The target was a rhodanese-like domain-containing protein from Gammaproteobacteria.

Target sequence: MPEGNYAGDLTCQEAWDVLTNDPTAVLVDVRTRIEWQLIGKPDLASVNKEPLYLQWVTMEGINPHFIEELKAQLVEKGVARDAPIIFMCQSGGRSRMSAMQCMEQGYSNCYNLAEGFEGALDEQQHRNSINGWKVAGLPWTQS

Starting nanobody, numbered sequentially along the chain: QVQLQESGGGLVQAGGSLRLSCAASGNSDAFKIIGWYRQAPGKEREFVAAIHDNGNSLYADSVKGRFTISRDNAKNTVYLQMNSLKPEDTAVYYCASVLYPYWGQGTQVTVSS

Modelled complex:
Amino acid sequence: MPEGNYAGDLTCQEAWDVLTNDPTAVLVDVRTRIEWQLIGKPDLASVNKEPLYLQWVTMEGINPHFIEELKAQLVEKGVARDAPIIFMCQSGGRSRMSAMQCMEQGYSNCYNLAEGFEGALDEQQHRNSINGWKVAGLPWTQS
Amino acid sequence: QVQLQESGGGLVQAGGSLRLSCAASGNSDAFKIIGWYRQAPGKEREFVAAIHDNGNSLYADSVKGRFTISRDNAKNTVYLQMNSLKPEDTAVYYCASVLYPYWGQGTQVTVSS
């Protein structure tokens, strides 16, 4: 087991391989609504999937309904307890916490997409240059 | 620790303009996305506009075409240019660091008819 109470960290390419090769696997985007609208969203249409969306933090602080909403969405979509569940945020922080909480709810394969959607800051304090969903060349949309 | 300070509010006639400033200090990662929100008397706080440090911006429908959000990264300052102001725009305007979130103290904008 990787450090902490979750199944481990994935790179963007590893996450894409899981989503492509395992029909039970899901991606949960735990960024804020403003991030979804302003920065863009992962596009899983080519693998016949749709990301689940649930904010870890809202403008009122940490989402007090995160666990209840997560379980409701996972149950509604029929996500099995042993299905790979990959959490993604900007650069791995919020999604690590989300994976840990999901494991606590009895899901055995909760992963953190450590690179996130925007990836790490470079030496000039810019994202989308070192790693992340867009740098990996994975599909995404922007409204 | 992040600190956000709004300025530029005031009293203006309908149809007029104001430019709000949000000066930020502290953790640079917290300034990645800065938003403006407003709260009119008796109403809930509502979203106005947001800007990413790459220049991408988002606007509430009620202000599109009238308000422009911009930023000067060298000064760690975000601006909200408010044109064609209406009495309905009267509110306390807050800037916020969206990702954590952190809130400023607010600046009053009053638009007289």
């Amino acid at each position: 087991m990787p450090e902490g109470n979750y199944a481990g960290d994935l790179t963007c390419q590893e996450a894409w391989d899981v989503l492509t090769n395992d029909p039970t696997a899901v991606l949960v985007d735990v960024r804020t609504r403003i991030e979804w609208q302003l920065i863009g969203k992962p596009d899983l249409a080519s693998v016949n999937k749709e990301p689940l969306y649930l904010q870890w933090v809202t403008m009122e602080g940490i989402n007090p309904h995160f666990i209840e909403e997560l379980k409701a969405q996972l149950v509604e979509k029929g996500v099995a307890r042993d299905a790979p569940i990959i959490f993604m945020c900007q650069s791995g922080g919020r999604s690590r916490m989300s994976a840990m909480q999901c494991m606590e709810q009895g899901y055995s394969n909760c992963y953190n997409l450590a690179e996130g959607f925007e990836g790490a800051l470079d030496e000039q304090q810019h994202r989308n240059s070192i790693n992340g969903w867009k740098v990996a060349g994975l599909p995404w949309t922007q409204s | 620790q992040v600190q956000l300070q709004e300025s530029g509010g005031g009293l203006v006639q309908a149809g007029g303009s104001l430019r709000l400033s949000c000066a930020a200090s502290g953790n640079s990662d917290a300034f990645k996305i800065i938003g403006w929100y407003r709260q009119a008397p008796g109403k809930e706080r509502e979203f106005v506009a947001a800007i990413h440090d790459n220049g991408n911006s988002l606007y509430a429908d009620s202000v599109k075409g009238r308000f422009t959000i911009s930023r000067d990264n060298a000064k760690n300052t975000v601006y909200l240019q408010m044109n064609s102001l209406k009495p309905e725009d009267t509110a306390v305007y807050y800037c916020a660091s969206v990702l954590y979130p952190y809130w400023g103290q607010g600046t009053q904008v009053t638009v007289s008819s």

Every structure and effect on binding described here came from computation, not experiment.

## Variant 1: Leu58→Arg

Leu58→Arg was predicted to make the binder much less potent at binding the target. Leu58, in CDR2, had packed against target Gln37, whereas the variant could not be placed reliably. A long, charged side chain may have been a poor substitute for that compact contact.

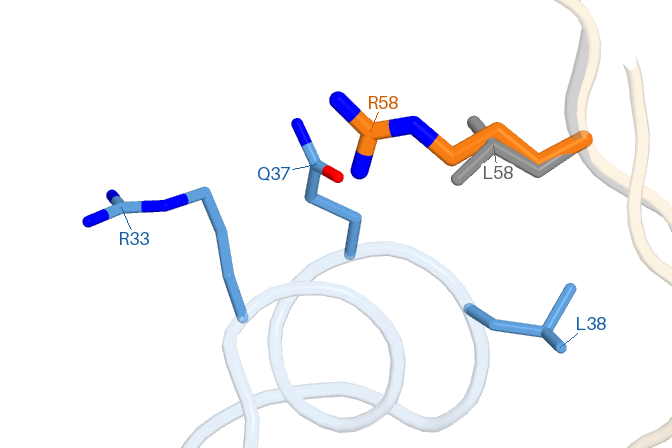
Leu58→Arg laid onto the parent's pose near target Arg33, Gln37 and Leu38, with the old side chain gray, the new one orange and target residues blue. Throughout, dashed lines are the polar contacts of just the one model drawn; the text follows the consensus of the predictions, so the two can differ.

## Variant 2: Leu99→Tyr

Leu99→Tyr yielded a far looser binder in the model. Leu99, in CDR3, had rested against target Glu35, and tyrosine left no dependable binding pose. Its larger, rigid ring may have been hard to accommodate.

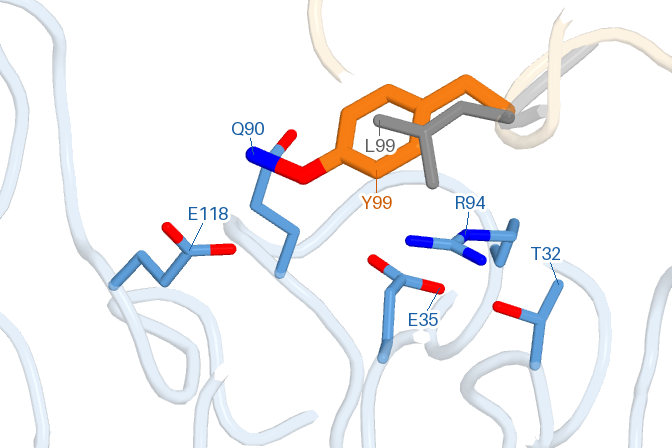
Leu99→Tyr near target Glu35, Gln90 and Arg94.

## Variant 3: Ser28→Thr

The Ser28→Thr variant showed essentially unchanged predicted binding. In CDR1, serine's hydrogen bond to target Gln125 gave way to a glancing contact, while binder Leu58 gained packing against target Leu38. The hydrogen bond seemed dispensable, and the starting sequence remained the parent.

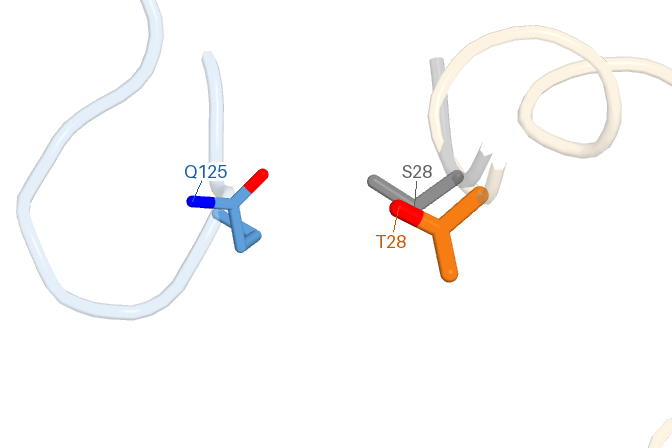
Ser28→Thr beside target Gln125.

## Variant 4: Ile51→Leu + Pro101→Gly

With Ile51→Leu + Pro101→Gly, modelled binding appeared greatly diminished. Ile51 in CDR2 had only grazed target Leu38, while Pro101 in CDR3 had packed against target Met59. No reliable pose emerged. Glycine removed a packing surface and may have loosened the loop, although neither mutation was tested alone.

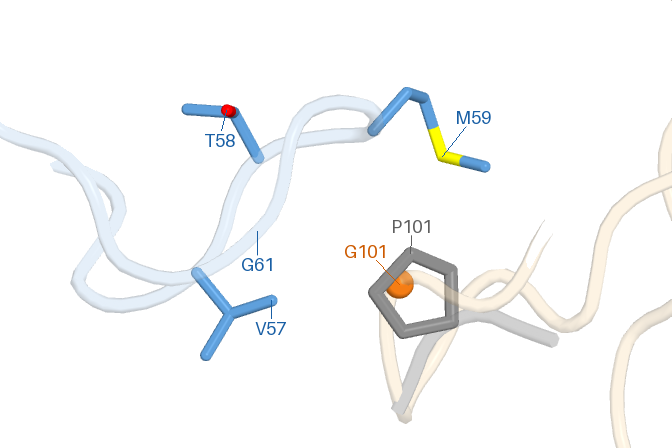
Pro101→Gly near target Thr58 and Met59.

## Variant 5: Asn56→Arg + Pro101→Gln

Asn56→Arg + Pro101→Gln produced much tighter predicted binding than the parent sequence. Asn56 in CDR2 had only skimmed target Leu38 and Gln142. Arginine, longer and rich in hydrogen-bond donors, bonded to the backbone of target Leu38 and Ser143 and lay against Gln142. Gln101 preserved the packing on target Met59, so that contact did not require proline.

Binder Asp29 also gained packing against target Leu121, while binder His52 lost its packing on target Leu38 and Ile39 and its hydrogen bond to Glu118. Arginine's reach was a plausible source of the gain, but the mutations were not separated. Both were carried forward.

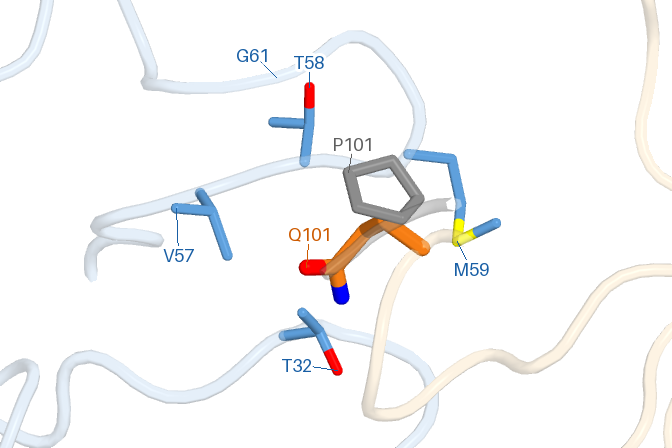
Pro101→Gln near target Val57, Thr58 and Met59.

## Variant 6: Lys32→Arg

The computed interface after Lys32→Arg was plausibly more stable. In the parent, this CDR1 lysine made only marginal contact with target Glu118 and Arg127. Arginine formed a salt bridge with Glu118, its broad guanidinium group apparently outweighing any repulsion from nearby Arg127. Binder Ile33 and His52 also gained packing on target Ile34 and Leu38, respectively. This variant became the parent sequence.

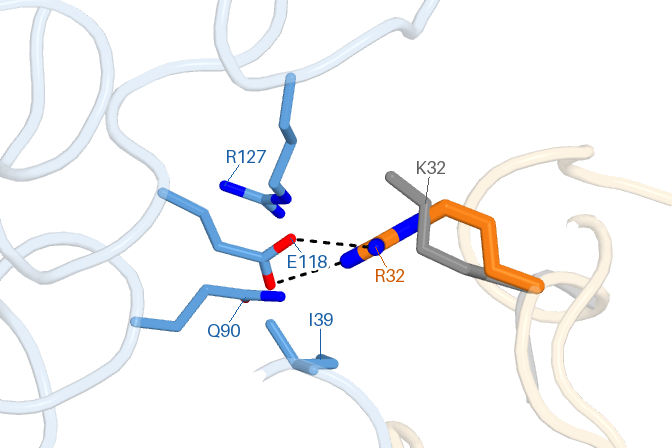
Lys32→Arg near target Glu118 and Arg127.

## Variant 7: Ala50→Gly + Asn54→Asp

Ala50→Gly + Asn54→Asp, both in CDR2, was expected to render the binder far less potent. Without alanine's methyl group, position 50 only brushed target Ile34 and Leu38 instead of packing on Ile34. Asp54 lost asparagine's faint contact with target Gln142. Binder Arg56 also let go of target Gln142 and the backbone of Gln37, which it had bonded in the parent. Either mutation could have unsettled the loop.

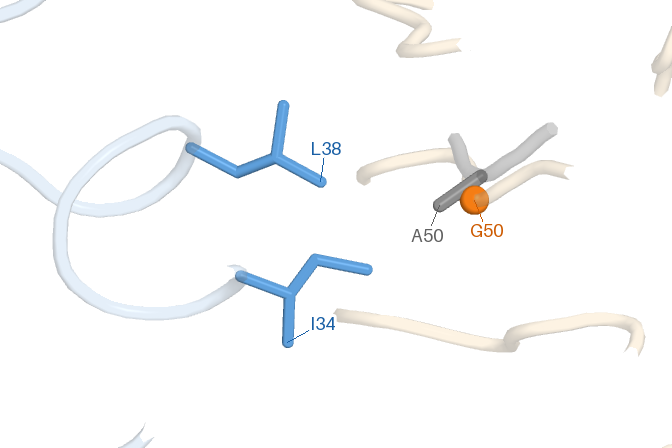
Ala50→Gly near target Ile34 and Leu38.

## Variant 8: Ser97→Arg + Leu99→Gly

Ser97→Arg + Leu99→Gly in CDR3 gave a much looser predicted binder. Ser97 had grazed target Met59, whereas arginine brought a positive charge close to target Arg127 without forming a salt bridge. Gly99 gave up the packing on target Glu35. Binder Gln101 picked up target Val57, but binder Ile33 and His52 lost their packing on target Ile34 and Leu38. Repulsion and lost packing probably both contributed.

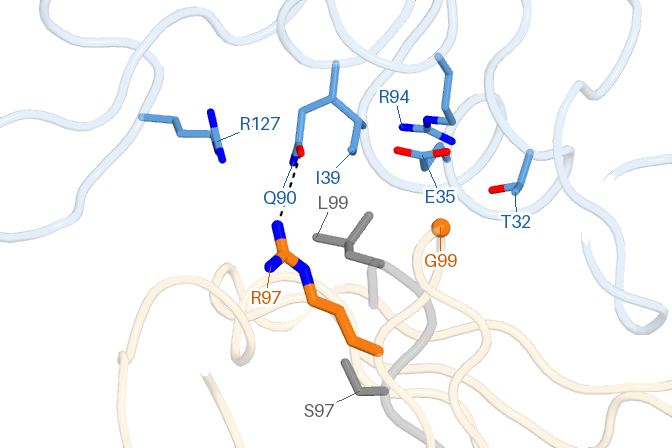
Ser97→Arg + Leu99→Gly near target Glu35, Arg94 and Arg127.

## Variant 9: Leu58→Asn + Leu99→Ile

The Leu58→Asn + Leu99→Ile variant showed far poorer modelled binding. Leu58 had packed on target Gln37 and Leu38, and Leu99 on target Glu35, but the variant had no trustworthy pose. Polar asparagine may have suited position 58 as poorly as arginine had, though isoleucine's different branching could also have mattered.

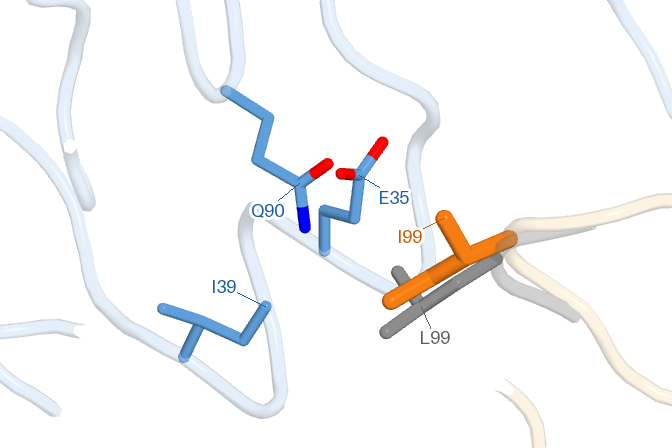
Leu99→Ile near target Glu35, Ile39 and Gln90.

## Variant 10: Ala50→Lys

In the presence of Ala50→Lys, predicted binding appeared sharply reduced. Alanine had sat against target Ile34, and with lysine the complex could not be modelled confidently. This hydrophobic spot probably offered neither room for a long side chain nor compensation for its charge.

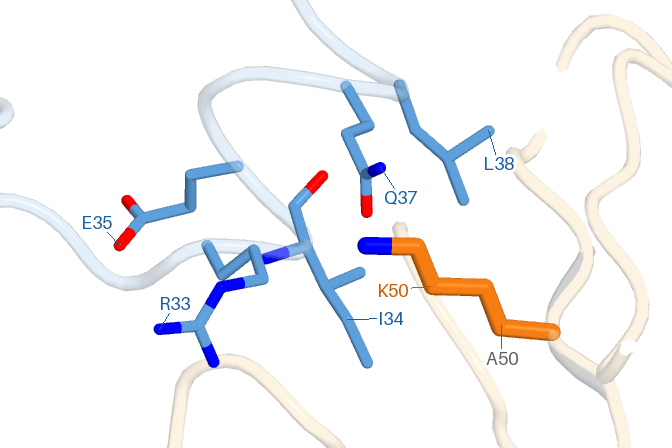
Ala50→Lys laid onto the parent's pose near target Ile34, Glu35 and Leu38.

## Variant 11: Arg32→Thr + Tyr100→Val

Arg32→Thr + Tyr100→Val produced much looser computed binding. Short, neutral threonine could not replace the salt bridge to target Glu118, and valine lost the light touch of CDR3's Tyr100 on target Arg127. Neither new residue held a steady contact, and binder Asp29 stopped packing on target Leu121. The salt bridge was the most conspicuous loss, though its share was not isolated.

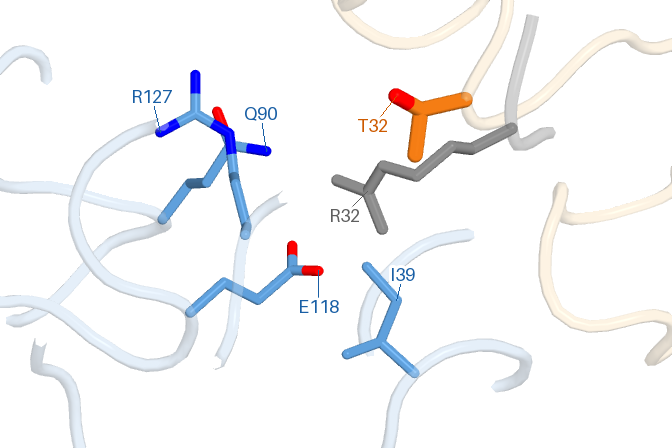
Arg32→Thr near target Gln90, Glu118 and Arg127.

## Variant 12: Ser28→Ile + His52→Ser

After Ser28→Ile + His52→Ser, the interface was predicted to be more stable. Ser28 by then only grazed target Gln125, whereas isoleucine's larger nonpolar surface packed against it. In CDR2, Ser52 kept only a trace of histidine's packing on target Leu38. The gain might have reflected the new packing, relief of crowding at position 52, or both. The pair entered the parent sequence.

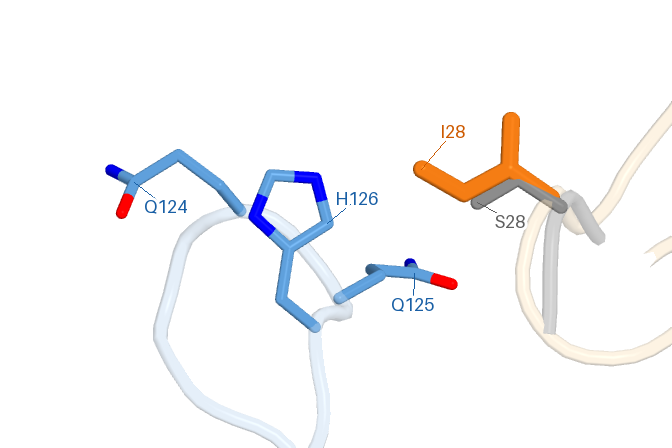
Ser28→Ile near target Gln124, Gln125 and His126.

## Variant 13: Asp29→Gly + Leu99→Phe

Asp29→Gly + Leu99→Phe was predicted to leave the binder less potent. Glycine erased Asp29's salt bridge with target Arg127 and its packing on Leu121 and Arg127. Phe99 kept target Glu35 and added Gln90 and Arg94, but the pose shifted. Binder Tyr100 gained target Thr58 and Met59, and binder Arg56 bonded to the target Leu38 backbone. These additions apparently did not repay the losses in CDR1, where Ile28 also left target Gln125 and Ile33 left target Ile34 and Leu38.

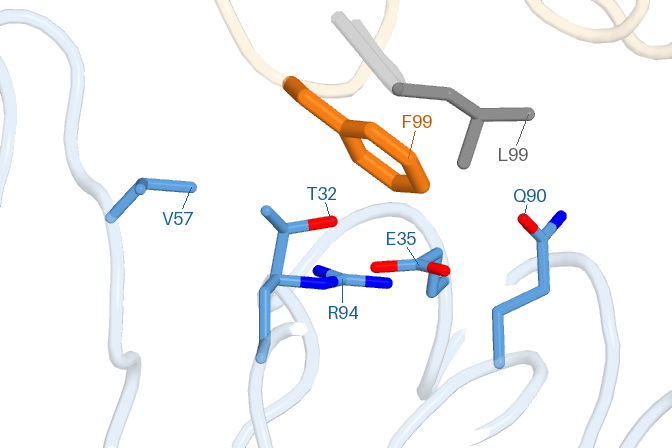
Leu99→Phe near target Glu35, Gln90 and Arg94, with the parent binder laid onto the new pose.

## Variant 14: Ser52→Asp + Leu99→Ile

Ser52→Asp + Leu99→Ile yielded a looser binder in the prediction. Ile99 still packed on target Glu35, while Asp52, like serine, made only slight contact, now with target Leu38 and Ile39. Binder Ile33 lost target Leu38, although binder Arg56 bonded to that residue's backbone and binder Val98 gained target Met59. An unpaired charge beside hydrophobic residues may have been costly, but the contacts did not settle the cause.

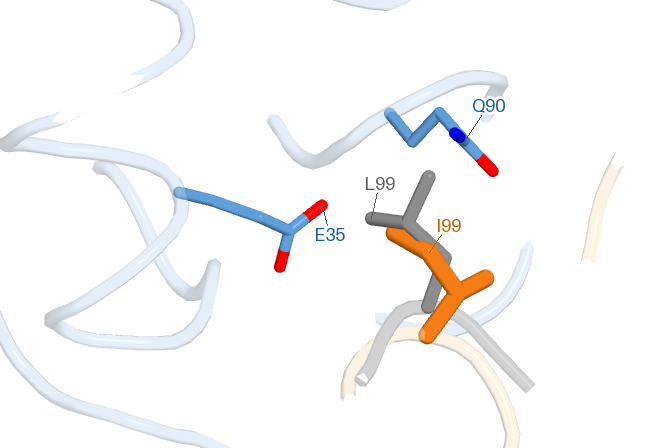
Leu99→Ile near target Glu35 and Gln90.

## Variant 15: Arg32→Leu + Val98→Asn

The Arg32→Leu + Val98→Asn variant showed poorer predicted binding. Leucine forfeited the salt bridge to target Glu118, and polar Asn98 in CDR3 lost valine's packing on target Ile34. Both made only faint contacts. Binder Ile33 moved from target Leu38 to Glu35, binder Leu99 from target Glu35 to Arg94, and binder Gln101 left target Met59. An added backbone hydrogen bond from binder Arg56 apparently could not compensate.

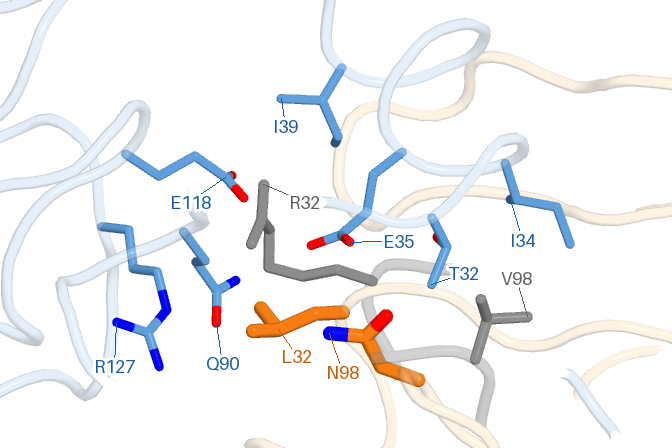
Arg32→Leu + Val98→Asn near target Ile34, Glu35, Gln90 and Glu118.

## Variant 16: Asp29→Ala + Arg32→Thr

With Asp29→Ala + Arg32→Thr, computed binding appeared diminished. The CDR1 salt bridges to target Arg127 and Glu118 both disappeared, and Ala29 merely brushed target Gln125. Thr32 packed on target Ile39 and hydrogen-bonded to Gln90, and binder Ile33 and Arg56 each added a contact. However, binder Ile28 and Ala50 lost their packing on target Gln125 and Ile34. The neutral contacts seemed inadequate replacements for the charge pairs.

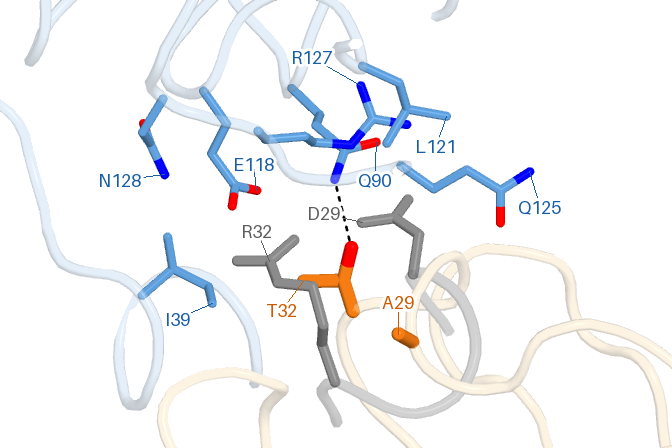
Asp29→Ala + Arg32→Thr near target Ile39, Gln90, Glu118 and Arg127.

## The resulting binder

Variant 12 was the best design overall, with a confidently modelled interface and far better predicted binding than the start. It carried Ser28→Ile + Lys32→Arg + His52→Ser + Asn56→Arg + Pro101→Gln.

Final sequence: QVQLQESGGGLVQAGGSLRLSCAASGNIDAFRIIGWYRQAPGKEREFVAAISDNGRSLYADSVKGRFTISRDNAKNTVYLQMNSLKPEDTAVYYCASVLYQYWGQGTQVTVSS

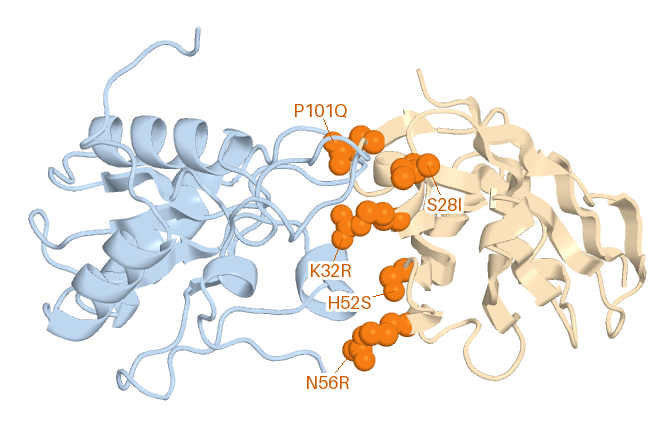
The final complex, with the target pale blue, the binder pale orange and the side chains that differ from the start as orange spheres.

## What the predictions favored

The predictions favored complementary charges in CDR1, with binder Asp29 facing target Arg127 and binder Arg32 facing target Glu118. The best design also had nonpolar bulk at position 28 against target Gln125, a small neutral residue at 52, and a long hydrogen-bond donor, Arg56, reaching the backbone of target Gln37 and Ser143.

Well-fitted packing carried the rest. Binder Ile33 covered target Ile34, Leu38 and Ile39, with binder Phe47, Ala50 and Val98 also meeting Ile34. Binder Tyr37, Gln101 and Trp103 packed on target Met59. Leucine remained the preferred residue at binder positions 58 and 99, against target Gln37 and Glu35.

The clearest things to avoid were lysine at 50, arginine at 58 and tyrosine at 99, each tested alone. Paired mutations also argued, less directly, against removing either salt bridge, putting glycine at packing positions, placing polar or charged groups against the target's Ile34–Leu38–Ile39 patch, or adding an unpartnered positive charge near target Arg127.